The target is a DUF302 domain-containing protein from Flavobacteriaceae.

Target sequence: MKLTVEEKIFNKSFSETFDTIKSRIVNNGFLLLHVIDTKQIVSKHNIEISPLKQLLFFQPKYISQIMLENHLAINDIPLKIVVKYLEDNVTSVSYQNPAKNLLDYNLGNQIGEELMECIDTILKF

Starting nanobody (both chains numbered sequentially): QVQLVETGGGLVQPGGSLRLSCTASGFTFSNSYMTWYRQAPGKQRELVAVISNGRNVENYTDSVRGRFTISRDNTKNMVYLQMNSLKPEDTAVYYCNVAGTKSWGQGTQVTVSS

Modelled complex:
Amino acid sequence: MKLTVEEKIFNKSFSETFDTIKSRIVNNGFLLLHVIDTKQIVSKHNIEISPLKQLLFFQPKYISQIMLENHLAINDIPLKIVVKYLEDNVTSVSYQNPAKNLLDYNLGNQIGEELMECIDTILKF
Amino acid sequence: QVQLVETGGGLVQPGGSLRLSCTASGFTFSNSYMTWYRQAPGKQRELVAVISNGRNVENYTDSVRGRFTISRDNTKNMVYLQMNSLKPEDTAVYYCNVAGTKSWGQGTQVTVSS
């Protein structure tokens, strides 16, 4: 089975990890498009989970090349980072690796590799 | 009922090595993130290491990074802590735990002394 999801564990609280990643997404030149508070959403349906938030973000400069070369790659855009509570000072952060996830679209100029380098930079803290 | 049994502690000289084991039962081990904590006399329990549920993703507190290695065997419901280059400040009772719970076992004593 192919696995394109990668994970990092931080020795930080959920809130600190989330706030730091959110700030670093913007500070690294990405548009933060949406934040999905999954715990809040499912709680309205009487389902309780530990804190879990999903950050959707993208860099618009890549859109012209994607639309020209293979517009189907839009199905894997925007990028998403998932922040999940494990315990008071231990947090899981996971994401699809765009260098692997976008590979099958045959896009030129290594867009997936550049995006993965950006994710590495965002998560280096 | 979560049950955790730590073994492998002992007395060792500075620079020595020990391997701790944790036997876990009463929960779905393969889906759980596992931790090691330690508590020295007069101090609060502190995180030592954490390991993901099956992806070999791990993290460590700074004072043990590069010296300790957490690992797991999902077929045996076991978590391990390999402790190398031990120092007197590593002296503590070591506990394994399931992330997000407070079900503590008896722990295992590690004493690093000349």
């Amino acid at each position: 089975m192919k696995l394109t999801v990668e994970e990092k564990i931080f020795n930080k609280s959920f809130s600190e990890t989330f706030d730091t990643i959110k700030s670093r997404i913007v500070n690294n030149g990405f548009l933060l498009l949406h934040v999905i508070d999954t715990k809040q959403i499912v709680s309205k349906h009487n389902i309780e989970i530990s804190p879990l938030k999903q950050l959707l973000f993208f860099q618009p400069k890549y859109i012209s090349q994607i639309m020209l070369e293979n517009h189907l790659a839009i199905n894997d855009i925007p990028l998403k980072i998932v922040v999940k509570y494990l315990e008071d000072n231990v947090t899981s952060v996971s994401y699809q690796n765009p260098a692997k996830n976008l590979l099958d679209y045959n896009l030129g100029n290594q867009i997936g590799e550049e995006l993965m380098e950006c994710i590495d930079t965002i998560l280096k803290f | 009922q979560v049950q955790l049994v730590e073994t492998g502690g002992g007395l060792v000289q500075p620079g020595g090595s020990l391997r701790l084991s944790c036997t876990a039962s009463g929960f779905t081990f393969s889906n759980s993130y596992m931790t090691w904590y330690r508590q020295a006399p007069g101090k609060q329990r502190e995180l030592v290491a954490v390991i993901s549920n099956g992806r070999n993703v791990e993290n460590y507190t700074d004072s043990v990074r590069g010296r300790f290695t957490i690992s797991r065997d999902n077929t045996k419901n076991m978590v391990y802590l390999q402790m190398n280059s031990l120092k007197p400040e590593d002296t503590a009772v070591y506990y394994c735990n399931v992330a997000g719970t407070k079900s503590w076992g008896q722990g295992t004593q590690v004493t690093v002394s000349s």

All structures and effects on binding described here are computational predictions, not measurements.

## Variant 1

T35R+G100W is expected to be a much weaker binder than the starting nanobody, our first reference. Binder T35 only grazes target E87, while the backbone of G100, in CDR3, hydrogen-bonds to target L86 and E87. The variant has no reliable pose, perhaps because two bulky side chains crowd this close approach.

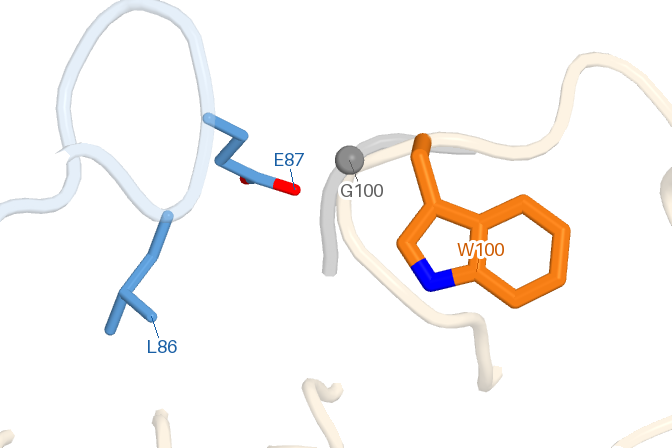
G100W overlaid on the reference pose near target L86 and E87, with the old side chain gray, the new one orange and target residues blue. Throughout, dashed lines are the polar contacts of just the one model drawn; some don't hold up in repeat predictions, and the text doesn't count them.

## Variant 2

With N59S+A99H, a much weaker binder is predicted. In CDR2, N59 packs against target I9 and N11 and hydrogen-bonds to the I9 backbone; in CDR3, A99 brushes target L86 and E87. No convincing complex emerges. Serine may be too short to cover its patch, or histidine too large for its space.

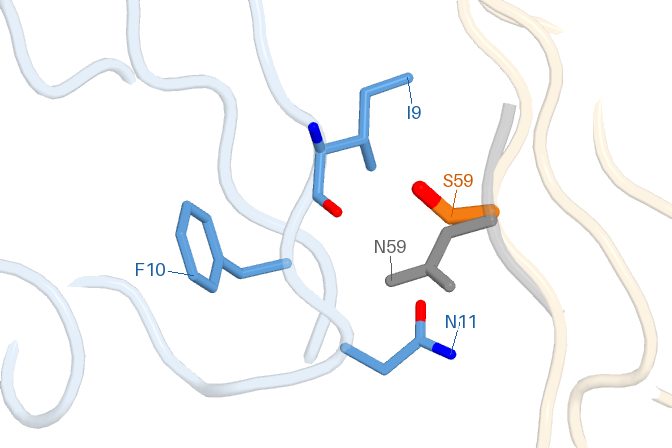
N59S overlaid on the reference pose near target I9, F10 and N11.

## Variant 3

Y33W+V57N is expected to bind far more weakly. Y33, in CDR1, hydrogen-bonds to target E7 and packs against E7, I9 and L86, while binder V57 lies across target E7, K8 and I9. Tryptophan lacks the tyrosine hydroxyl and asparagine replaces a nonpolar surface, so either could explain why the variant cannot be placed with confidence.

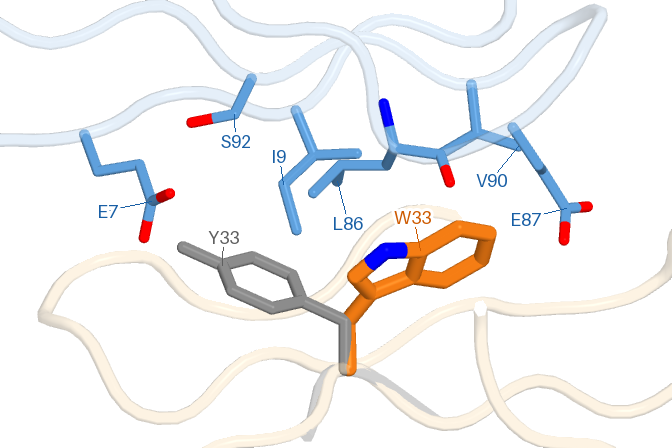
Y33W overlaid on the reference pose near target E7, I9 and L86.

## Variant 4

Y33W+S52V also gives a much weaker predicted binder. Binder S52 lightly touches target E7 and I9, which Y33 also contacts, and the swaps remove both hydroxyls from this spot. The pose is again uncertain. Two losses with Y33W cast suspicion on it, although neither tests it alone.

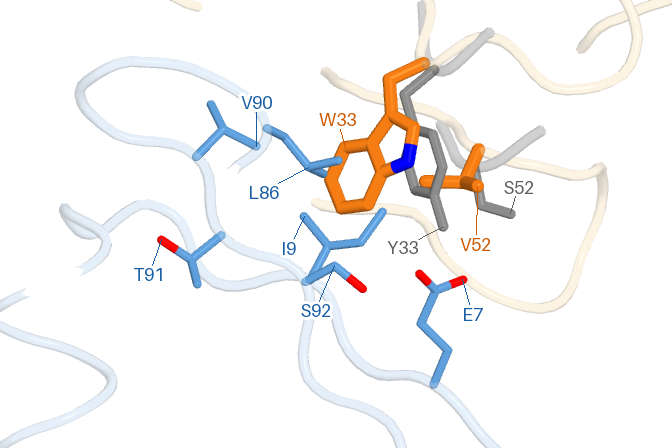
Y33W and S52V overlaid on the reference pose near target E7, I9 and L86.

## Variant 5

G54F+N59L is expected to be a stronger binder and becomes the reference. Binder G54 has no lasting contact, whereas F54 reaches target M1 and neighboring R55 joins it there. L59 keeps the packing on target I9 and N11 but cannot hydrogen-bond to the I9 backbone. Binder Y60 also loses its backbone bond to target N11, and V57 its contact with target K8. Added nonpolar packing plausibly outweighs these losses, though the two swaps cannot be judged separately.

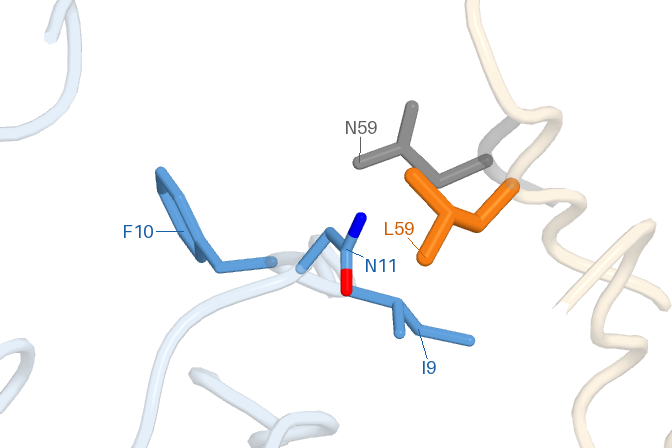
N59L beside target I9, F10 and N11.

## Variant 6

For T35N+V50M, the prediction is a much weaker binder. V50, in CDR2, rests on target I9 and V90, and binder T35 sits at the edge of target E87. No dependable pose is found. Methionine preserves the nonpolar character at 50, so its length, or the change at 35, may be the obstacle.

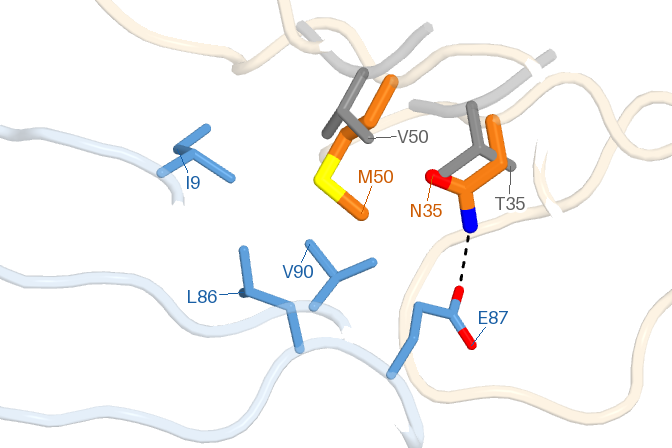
V50M and T35N near target I9, L86, E87 and V90.

## Variant 7

V50I+F54L+L59F is expected to be a far weaker binder. I50 retains target V90 but loses I9, L54 moves from target M1 to L3, and F59 covers target I9 and N11 as leucine does. All three swaps remain hydrophobic, which suggests that shape matters as well as chemistry.

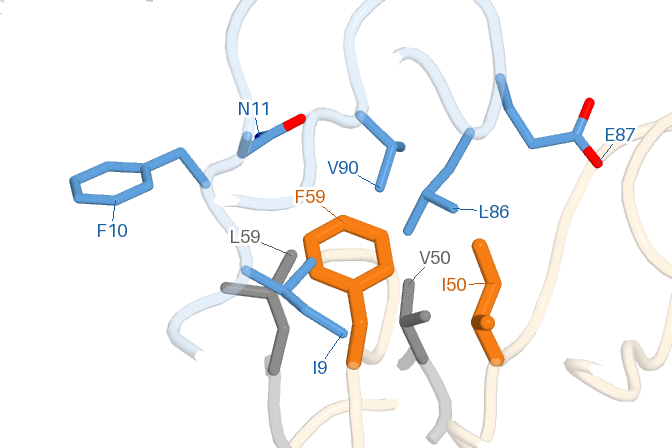
L59F and V50I near target I9, N11 and V90.

## Variant 8

V57Y+L59I+G100R yields a much weaker predicted binder, with no trustworthy pose. In the reference, V57 and L59 flank target I9, and the G100 backbone bonds to target L86 and E87. Arginine might seem a good partner for E87, but its bulk could disrupt that backbone pairing. The other swaps may equally disturb the fit around I9.

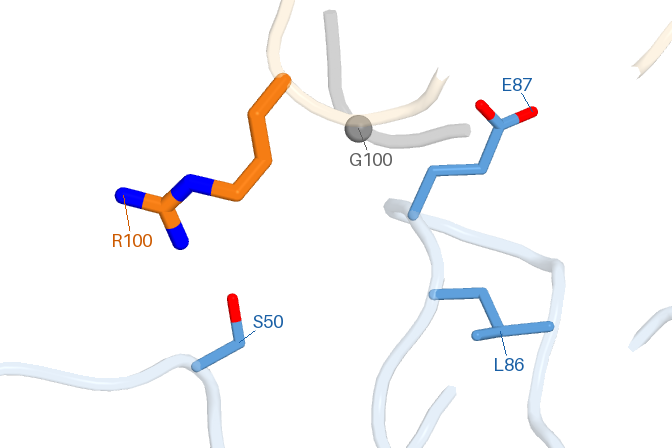
G100R overlaid on the reference pose near target S50, L86 and E87.

## Variant 9

N56G+E58T is expected to be a stronger binder, and both swaps are carried forward. Neither CDR2 position makes steady contact before or after. Their neighbors change instead: S52 gains a hydrogen bond to target E7, F54 packs on target V5, and R55 leaves target M1 to bond with the V5 backbone. The effect is probably indirect. Glycine may let the loop settle differently, and losing E58 may ease repulsion from the acidic target surface.

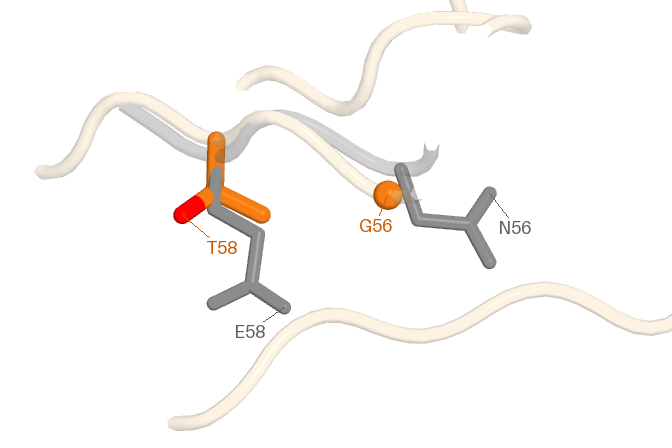
N56G and E58T, with no target residue close enough to be drawn.

## Variant 10

With F54L+A99N, predicted binding is much weaker. Binder residue 54 shifts from target L3 and V5 to V5, E6 and E7, and N99 loses alanine's packing on target L86. Binder Y33 gives up its hydrogen bond to target E7 and its packing on E7 and I9, bonding to the L86 backbone instead. Displacing this central tyrosine is a likely cost.

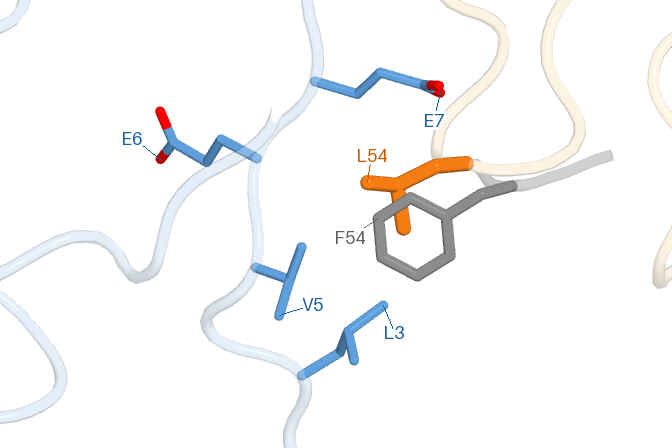
F54L beside target L3, V5, E6 and E7.

## Variant 11

L59M+G100W is expected to be a much weaker binder. M59 adds target F10 and V90 to leucine's contacts with I9 and N11, while binder F54 and A99 pick up target M1 and E87, respectively. W100, however, loses glycine's backbone bond to target E87 and merely skims L86 and E87. Wider contact elsewhere apparently cannot make up for a loosened CDR3.

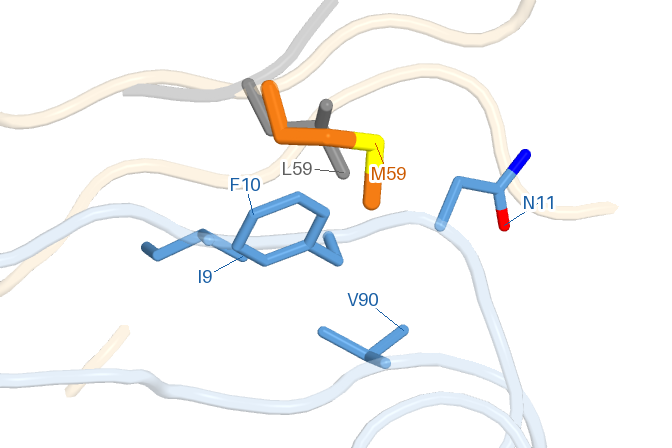
L59M beside target I9, F10, N11 and V90.

## Variant 12

A much weaker binder is predicted for V57N+G100D. N57 trades valine's packing on target E7 and I9 for hydrogen bonds to E7. D100 loses the backbone bond to target E87, but bonds to target S50 and the L86 backbone and packs on Y85. These gains do not explain the outcome; uncovering I9, or placing a carboxylate near E87, might.

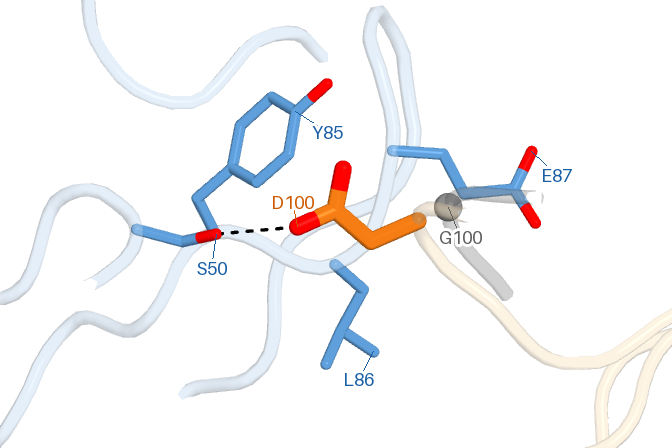
G100D beside target S50, Y85, L86 and E87.

## Variant 13

S52K+V57Y is expected to bind far more weakly. Binder S52 hydrogen-bonds to target E7, and V57 packs on target E7 and I9. Lysine could in principle pair with E7, yet no credible complex forms in the prediction. Two larger side chains may simply not fit here.

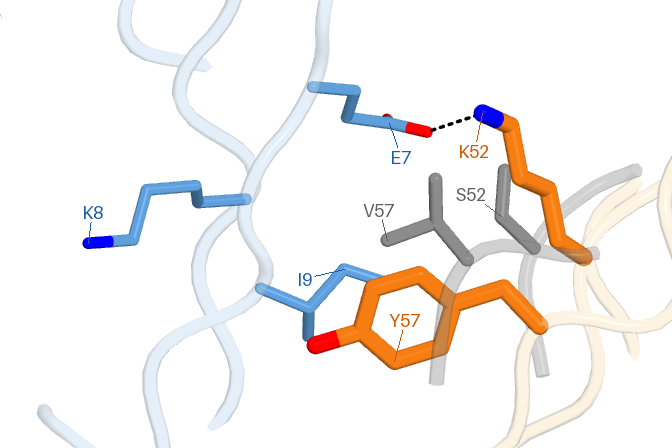
V57Y and S52K beside target E7, K8 and I9.

## Variant 14

S32A+N53P+R55L is expected to be a stronger binder and becomes the reference. Binder positions 32 and 53 have no steady contact in either form. R55 hydrogen-bonds to the backbone of target L3 and V5 but lies near the like-charged target K100; L55 instead packs on target V5 and E6. Binder V57 regains target K8, while F54 leaves target V5. Relief of repulsion may help, as may a loop stiffened by proline, but no swap is isolated.

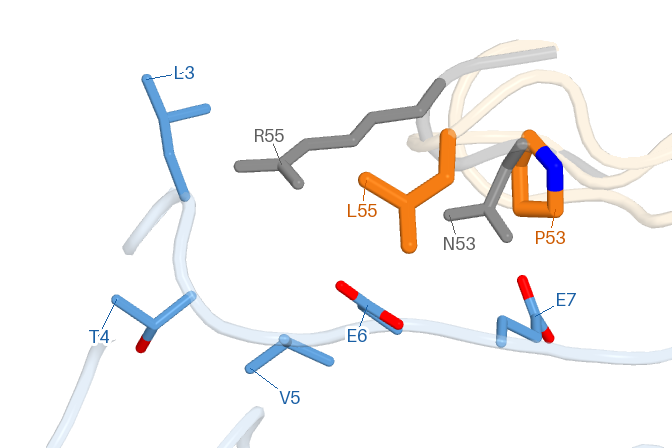
R55L and N53P near target L3, V5, E6 and E7.

## Variant 15

V50K+F54I produces a much weaker predicted binder. K50 forms a salt bridge with target E87 and keeps V90, but loses I9. I54 leaves target M1 and scarcely reaches L3. Binder Y33 loses target S92, A99 loses target L86, and G100 loses its bond to target E87. The salt bridge seems a poor exchange for so much of the existing fit.

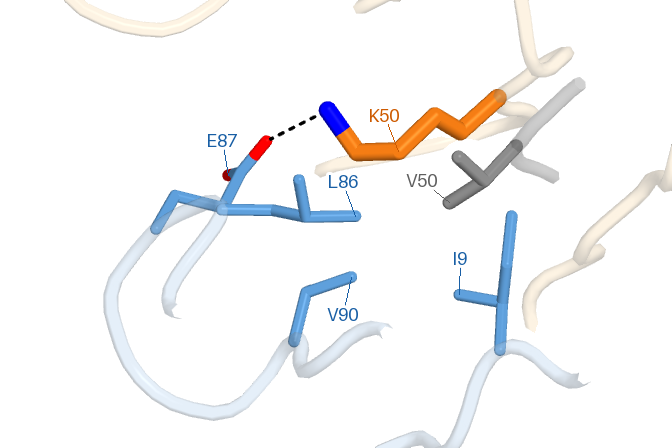
V50K beside target I9, L86, E87 and V90.

## Variant 16

Y33K+V50Y is expected to be a far weaker binder, and its placement is uncertain. In the reference, Y33 spans target E7, I9, L86 and S92, with V50 alongside on target I9 and V90. Lysine offers E7 a charge but no broad ring, and tyrosine at 50 is probably too bulky to substitute for valine.

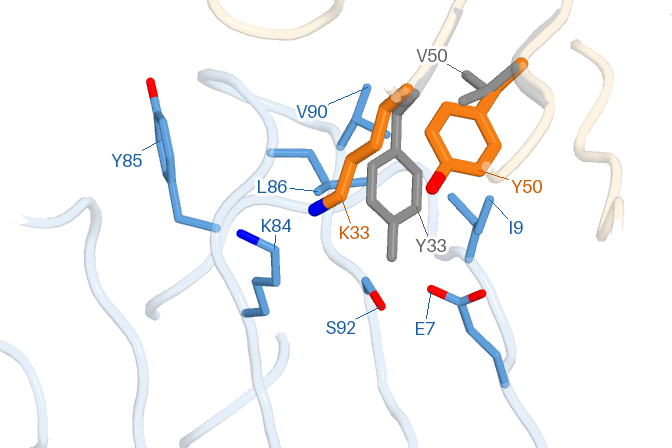
Y33K and V50Y overlaid on the reference pose near target E7, I9, L86 and V90.

## Variant 17

With L55H+V57R, the expectation is a weaker binder. H55 exchanges target V5 and E6 for M1. R57 keeps target E7, without forming a salt bridge, and loses K8 and I9; binder Y33 also loses target S92. Reduced packing along the target strand is a plausible cause.

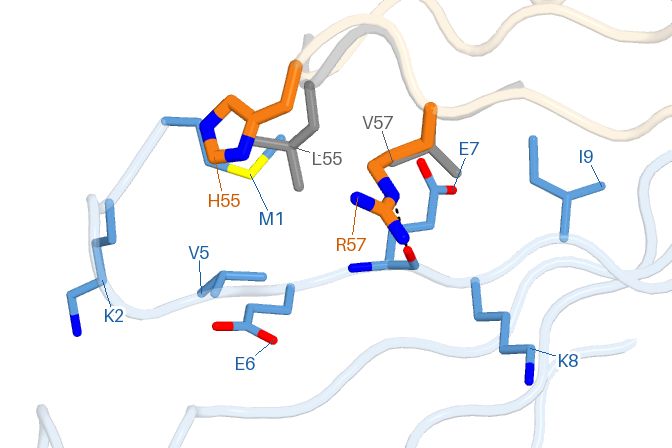
L55H and V57R near target M1, V5, E6, E7, K8 and I9.

## Variant 18

F54V+L55R+L59N is expected to be a weaker binder. V54 still touches target M1. R55 leaves its predecessor's packing on target V5 and E6 for M1 and L3, and bonds to the backbone of K2, L3 and V5. N59 restores the bond to the target I9 backbone, and Y60 the one to target N11, while S52 loses its bond to target E7. Hydrogen bonds are more plentiful, yet apparently worth less than the nonpolar side chains surrendered.

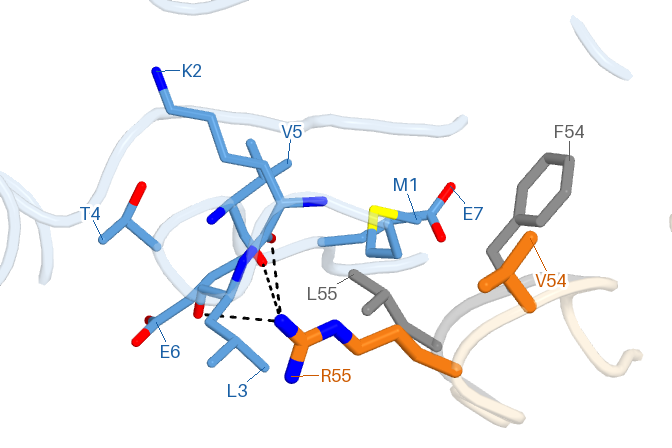
L55R and F54V beside the target stretch from M1 to E7.

## What the target favors

The best design is variant 14, which carries S32A+N53P+G54F+R55L+N56G+E58T+N59L. It has a confidently modeled interface and is expected to be a much stronger binder than the starting nanobody.

Final sequence: QVQLVETGGGLVQPGGSLRLSCTASGFTFSNAYMTWYRQAPGKQRELVAVISPFLGVTLYTDSVRGRFTISRDNTKNMVYLQMNSLKPEDTAVYYCNVAGTKSWGQGTQVTVSS

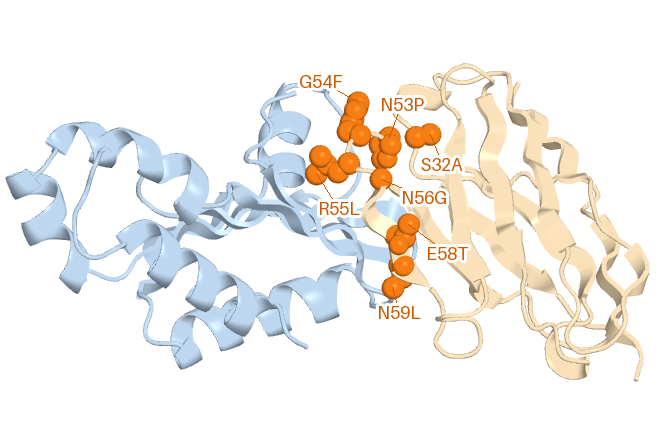
The final complex, with the target pale blue, the binder pale orange and side chains that differ from the start shown as orange spheres.

The predictions favor a binder that covers the target's V5–I9 strand and the nearby L86, E87 and V90. At the center, they favor tyrosine at binder position 33, combining ring packing with a hydrogen bond to target E7, and a small serine at 52 that also bonds to E7. Compact valines at 50 and 57 cover target I9. Framework Y37, never varied, bonds to target E87, while A99 and G100 let CDR3 lie close to target L86 and E87.

At the rim, the preferred side chains are hydrophobic: F54 against target M1, L55 against V5 and E6, and L59 against I9 and N11. P53, G56 and T58 may help indirectly by shaping CDR2.

The predictions argue against enlarging binder positions 50, 52, 57, 99 and 100, replacing Y33, or trading nonpolar packing for extra hydrogen bonds or a salt bridge. Because every variant combines swaps, these preferences are inferred from patterns across the series.